The target is an HTH MarR-type domain-containing protein from Nocardiopsis: MAGRSSRYWLQHLDRLIDGGFDRMLEGRGLTRRHWQIVHSLNQEPLSVQDLETRVAPFLADDVSDLAPDIDELRERGWVVSRTDGRLALTDKGESVHDELWQEVQDHRARVTQDISAEEYQATVDVLSRMAGNEERR

The starting binder is a nanobody (VHH): QVQLVESGGGLVQAGGSLRLSCGASGTISTLNSIGWYRQASGKQRELVASILRSGRRLYADSVKGRFTISRDNAKNTVYLQMNSLKPEDTAVYYCKALRIILSLENEYWGQGTQVTVSS

Structure prediction before any mutation:
Amino acid sequence: MAGRSSRYWLQHLDRLIDGGFDRMLEGRGLTRRHWQIVHSLNQEPLSVQDLETRVAPFLADDVSDLAPDIDELRERGWVVSRTDGRLALTDKGESVHDELWQEVQDHRARVTQDISAEEYQATVDVLSRMAGNEERR
Amino acid sequence: QVQLVESGGGLVQAGGSLRLSCGASGTISTLNSIGWYRQASGKQRELVASILRSGRRLYADSVKGRFTISRDNAKNTVYLQMNSLKPEDTAVYYCKALRIILSLENEYWGQGTQVTVSS
Repeated sequence: MAGRSSRYWLQHLDRLIDGGFDRMLEGRGLTRRHWQIVHSLNQEPLSVQDLETRVAPFLADDVSDLAPDIDELRERGWVVSRTDGRLALTDKGESVHDELWQEVQDHRARVTQDISAEEYQATVDVLSRMAGNEERR
Repeated sequence: QVQLVESGGGLVQAGGSLRLSCGASGTISTLNSIGWYRQASGKQRELVASILRSGRRLYADSVKGRFTISRDNAKNTVYLQMNSLKPEDTAVYYCKALRIILSLENEYWGQGTQVTVSS
């Protein structure tokens, strides 16, 4: 069997990592949007508008409406509206966040197992430079 | 590895203006976002403004209409124009970049620049 191209490896790795991330959340009935909301509110209470602004960079598509996701998290007892109108995590939400955060870090550790920080950063740099070359065309 | 260096902070009277700059060591056009956070004494760090890879600009409610974020991709620099400054804008302002590669999040932070708004 002939060697595989760099395009093959990029596509294959992207699928594997995305699948692993999704499975990690799916076992708890959560989506990437739920995670980003919970992680953002762990940092500070936020208005709905500020939350949407905070979450937008982490999603592949533009954020249009987080209301259904927020409602689901309220129903679970993880998110509450404060009297000032800002959303915050409950104590239960903070505990769930801490568990999820550990799983996110464990996932990252598995992906980079036996890969030095220098090798990882060099890879990120090379891929970013390649993307930059293509964007300037 | 993206290194970020902020400049332009200082002391200014309420109602005044400042322009912050964030110089990046690498290409900023491929970042998922780049922008500004701030942290007032005794408070948590909060988002101020961000530019997404698409060019979309996002602002915290507290600064809409007063602050403008912009970028110069050729110079790998992001700017925050802060007008009509208020004492509550007093904070350390941090440049922050986000790069997501293969679903792994890489956050990069500058060292911060102090903005003090006197009444």

The site is largely helical. The binder's CDR3 lies across target L13, I17, F58, R108, Y120 and V124, CDR2 meets T53, A56 and P57, and CDR1 reaches A131 and E135. Numbering runs sequentially along each chain, without an antibody scheme. All structures and binding effects described here are computed, not measured.

## Step 1: I101V

Binder I101, in CDR3, packs against target V124 and L127. I101V leaves the predicted stability of the complex about unchanged. Valine keeps V124 but loses L127, suggesting that the extra carbon matters little. The starting design remains the running best.

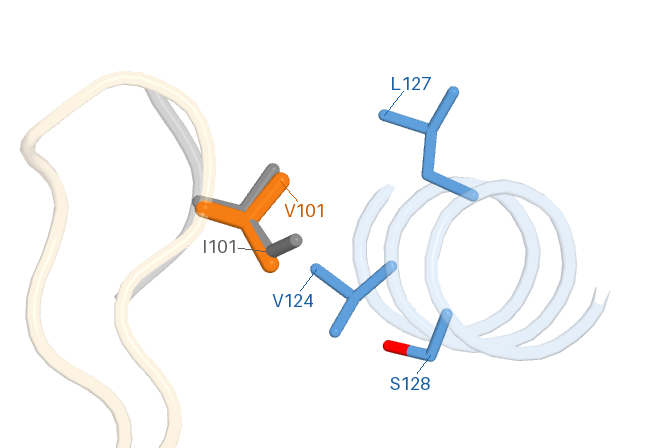
I101V beside target V124, L127 and S128, with the old side chain gray, the new one orange and target residues blue. Only one of the repeated predictions is pictured each time, with dashes for its possible hydrogen bonds; the description keeps to bonds found in a majority of the models.

## Step 2: S33T

Binder S33, in CDR1, rests against target P57. The S33T form is predicted to perform worse than the running best. It cannot be placed reliably on the target, perhaps because threonine's added methyl crowds the proline ring. S33 stays.

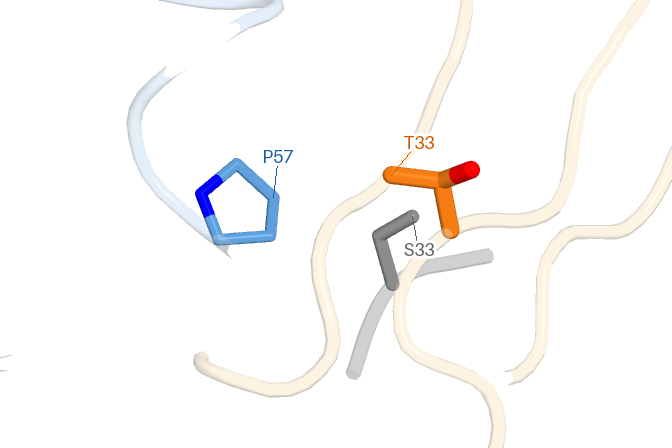
S33T beside target P57.

## Step 3: L52R

In CDR2, binder L52 covers target A56 and P57. In the model, L52R seems unfavorable to binding and yields no dependable arrangement of the complex. A long, charged side chain is probably a poor partner for this small nonpolar patch, and leucine is kept.

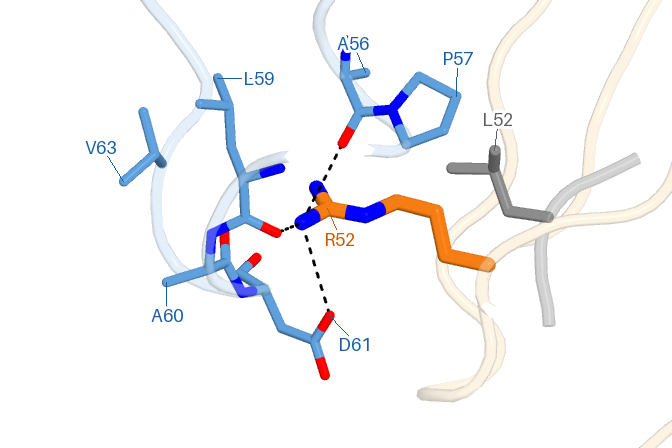
L52R with target A56, P57 and their neighbors.

## Step 4: E107F

Binder E107, in CDR3, has no lasting contact with the target. With E107F, binding is expected to improve. The new ring packs against target F58, plausibly burying nonpolar surface that glutamate left uncovered. E107F enters the running best.

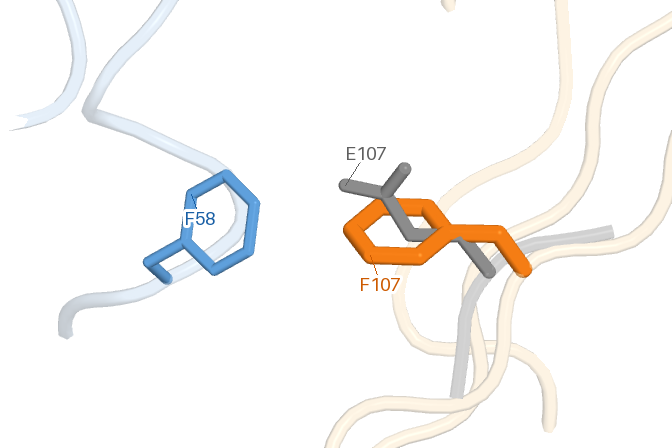
E107F beside target F58.

## Step 5: I101H+E105Y

Both mutations fall in CDR3, where I101 touches target V124 and L127, and E105 lies against F58 with a backbone hydrogen bond to R108. The variant shows greatly reduced predicted binding, and its placement is uncertain. Histidine may be too polar for the aliphatic patch, or tyrosine may miss glutamate's attraction to R108. The effects cannot be separated, and neither mutation is kept.

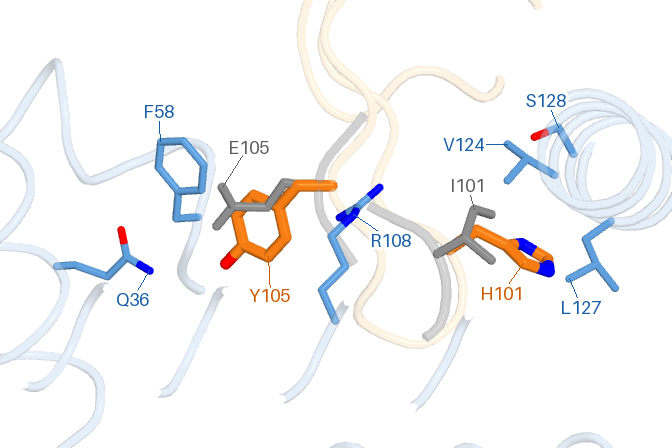
I101H+E105Y laid onto the earlier design's pose, near target F58, R108, V124 and L127.

## Step 6: R53E+L104F

Binder R53, in CDR2, now only grazes target D61 and E135, while L104, in CDR3, packs against R108 and Y120. R53E+L104F is computed to destabilize the complex severely, leaving no trustworthy model of it. The charge reversal could bring repulsion from the target's acidic residues, and a rigid ring may not fit leucine's space. Either could be responsible, and both are dropped.

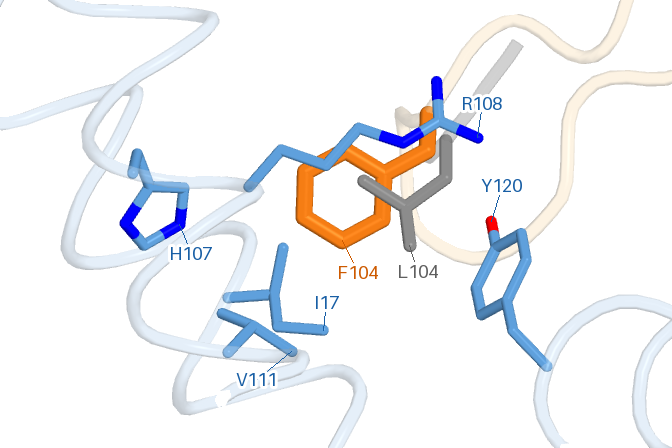
L104F among target I17, R108, V111 and Y120.

## Step 7: S29N+S33L

In CDR1, S29 brushes target E135 and S33 sits against P57. The S29N+S33L form performs far worse than the running best in the prediction, with no well-defined binding position. Taken with S33T, this suggests little room beside P57, although S29N may share the cost. Both serines remain.

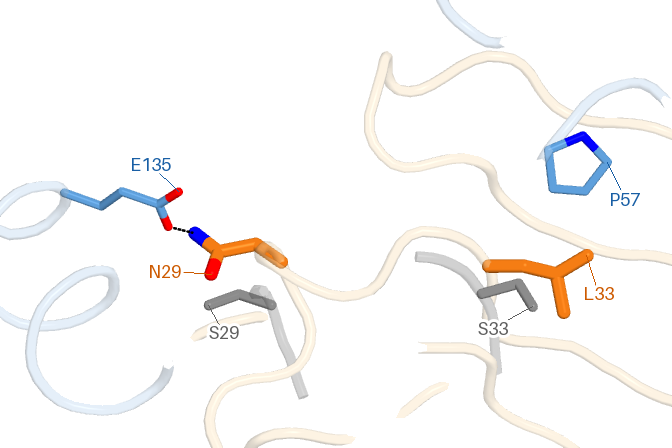
S29N+S33L with target P57 and E135.

## Step 8: S54N+L58R

In CDR2, binder S54 touches target D61, and binder L58 packs against T53. The pair appears highly unfavorable to modelled binding, and the complex cannot be modelled with confidence. Arginine may disrupt the nonpolar contact with T53, or asparagine may fit poorly in serine's place. Neither is carried forward.

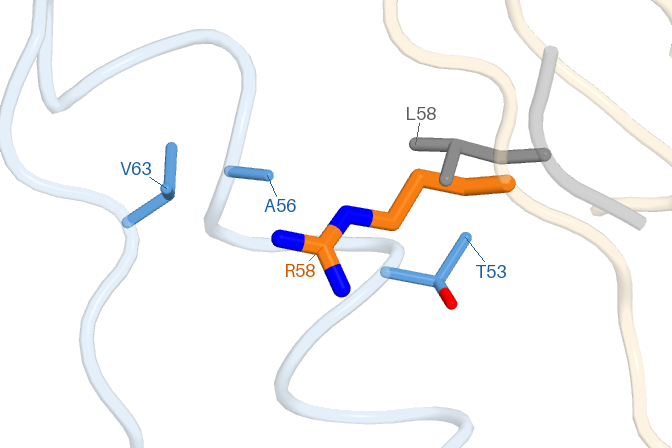
L58R near target T53, A56 and V63.

## Step 9: T30V+I101V

Binder T30, in CDR1, lies against target A131, and I101 still meets V124 and L127. With T30V+I101V, binding is predicted to improve. V30 keeps A131, and V101 keeps V124. Elsewhere, binder D61 gains hydrogen bonds to target S47 and, through backbone, D50, while binder S103 packs against D18.

Since I101V alone was neutral in the starting design, T30V is the likelier contributor. Exchanging a hydroxyl for a methyl preserves the shape and should suit a nonpolar alanine. Both mutations join the running best.

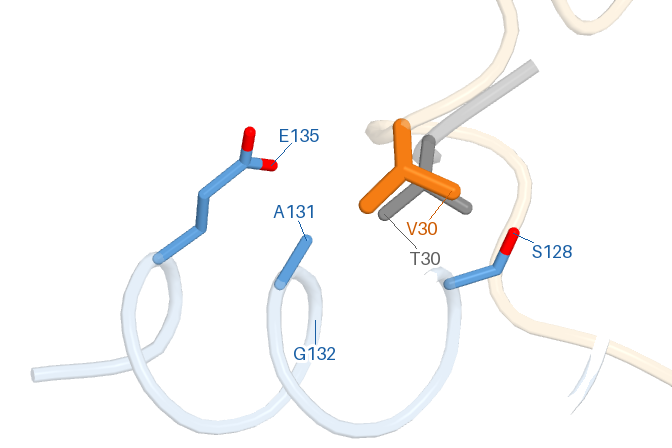
T30V near target S128, A131, G132 and E135.

## Step 10: S54G+L104R

Binder S54 now hydrogen-bonds to target D62, and L104 nestles among I17, R108 and Y120. The variant shows sharply reduced computed binding and no reliable docking position. Glycine gives up the hydroxyl, while arginine brings positive charge into a partly nonpolar pocket beside R108. Each position has now changed in two losing pairs, but never alone, so the cause stays open. The running best is unchanged.

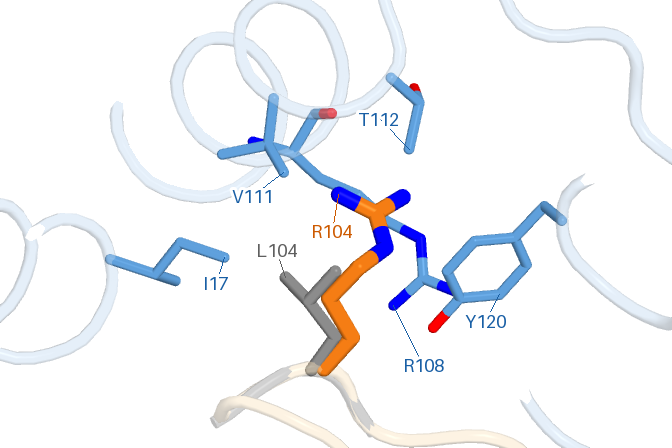
L104R laid onto the earlier design's pose, near target I17, R108, V111 and Y120.

## Step 11: R99L+S103G

In CDR3, R99 packs against and hydrogen-bonds to target S128, and S103 does the same with D18. R99L+S103G stabilizes the predicted complex. Yet L99 only skims V124 and S128, G103 hardly reaches D18, and binder E105 loses its hydrogen bond to target Q36. The contacts do not explain the gain, though glycine might ease the loop's turn or leucine might cost less to remove from water. Both are kept.

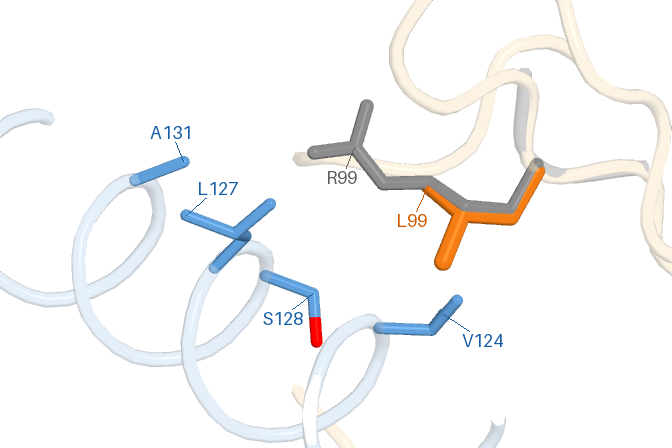
R99L near target V124, L127, S128 and A131.

## Step 12: V101I+Y108L

Binder V101 packs against target V124, and binder Y108, at the end of CDR3, lightly touches Q121 and V124. This form is predicted to perform worse than the running best. The restored isoleucine meets L127 instead of V124, and L108 makes no consistent contact. The earlier tie between isoleucine and valine points toward the loss of tyrosine as the cause, but that change is not isolated. V101 and Y108 stay.

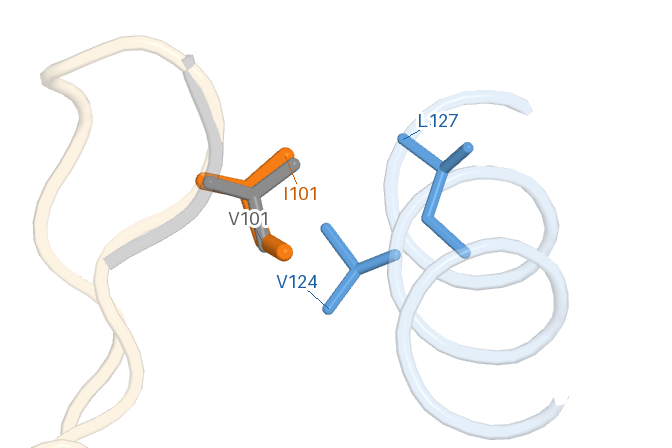
V101I beside target V124 and L127.

## Step 13: R57P

Binder R57, in CDR2, holds no persistent contact with the target. R57P seems favorable to predicted binding. The proline only just reaches target T53, while binder Q1 loses its packing against Q121 and L52 loses A56. Direct contacts offer little explanation; proline may instead stiffen the backbone next to binder L58. R57P is carried forward.

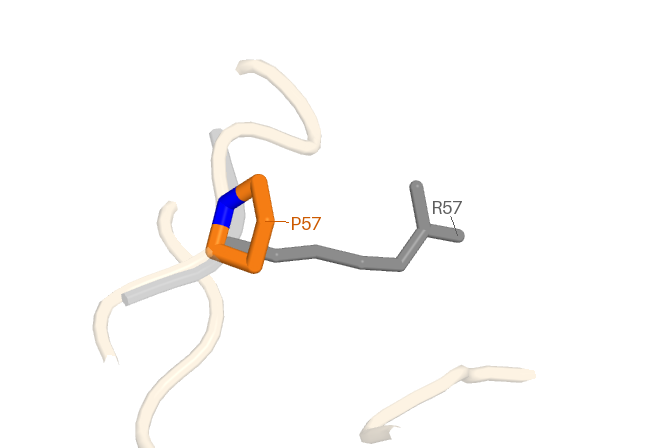
R57P with the old binder laid onto the new pose and no target residue close enough to be drawn.

## Step 14: E105M

Binder E105 still lies against target F58 and makes its backbone hydrogen bond to R108. With E105M, binding is expected to be severely compromised, and the binder has no convincing placement. Methionine could in principle supply both packing and backbone bonding, so the loss suggests that the negative charge near R108 matters. That reading also fits the earlier variant containing E105Y. Glutamate stays.

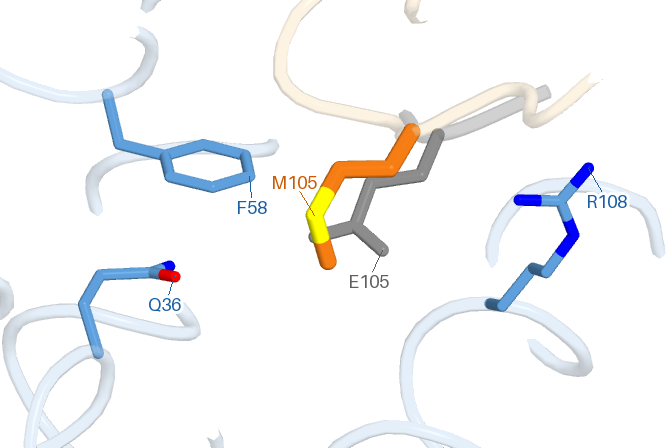
E105M among target Q36, F58 and R108.

## Step 15: N106D

Binder N106, in CDR3, hydrogen-bonds to target Y120 and packs against Y120 and V124. The N106D variant shows reduced predicted binding. Aspartate keeps the Y120 contacts and forms a salt bridge with R108, but leaves V124. Binder Q1 and L52 regain their lost packing, while T27 loses a hydrogen bond to target R136 and V101 loses a contact it had recovered with L127. The salt bridge may not repay the cost of partly burying a charge and shifting the interface. N106 is retained.

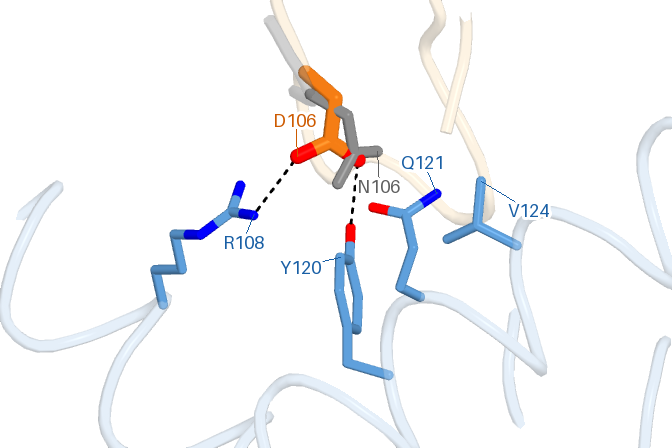
N106D among target R108, Y120, Q121 and V124.

## The resulting design

The overall best, reached at step 13, carries T30V+R57P+R99L+I101V+S103G+E107F: QVQLVESGGGLVQAGGSLRLSCGASGTISVLNSIGWYRQASGKQRELVASILRSGRPLYADSVKGRFTISRDNAKNTVYLQMNSLKPEDTAVYYCKALLIVLGLENFYWGQGTQVTVSS

It is predicted to bind far better than the starting design, with moderate confidence in the modelled interface. The contact between binder F107 and target F58 is no longer among its steady ones.

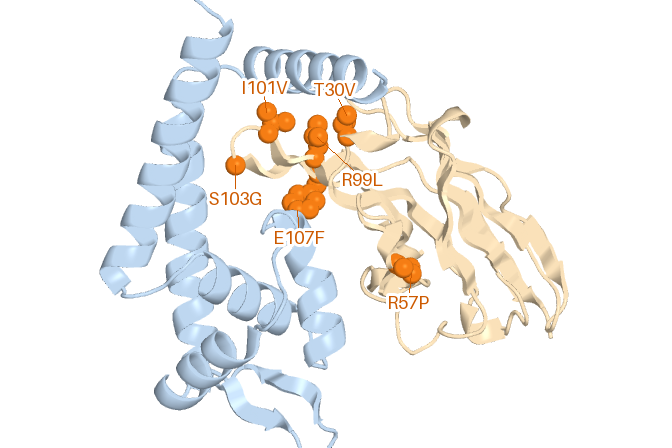
The final complex, with the target pale blue, the binder pale orange and side chains that differ from the start as orange spheres.

## What this target wants

The predictions favor a largely nonpolar CDR3. Binder L98 and I100 cover target F58, valine or isoleucine at 101 faces the V124 and L127 patch, L102 meets L13 and D14, and L104 sits among I17, R108 and Y120. Alongside these, the models prefer glutamate at binder 105, neutral asparagine at 106 and phenylalanine over glutamate at 107. L99 and G103 are supported only as a pair.

Outside CDR3, they favor a small serine at binder 33, leucine at 52 against target P57, proline at 57 and probably valine at 30 against A131.

The clearest changes to avoid are more bulk at binder 33, arginine at 52, loss of the acid at 105 and an added acid at 106. Replacing binder R53, S54, L58, L104 or Y108 also looks risky, although that evidence comes only from paired mutations.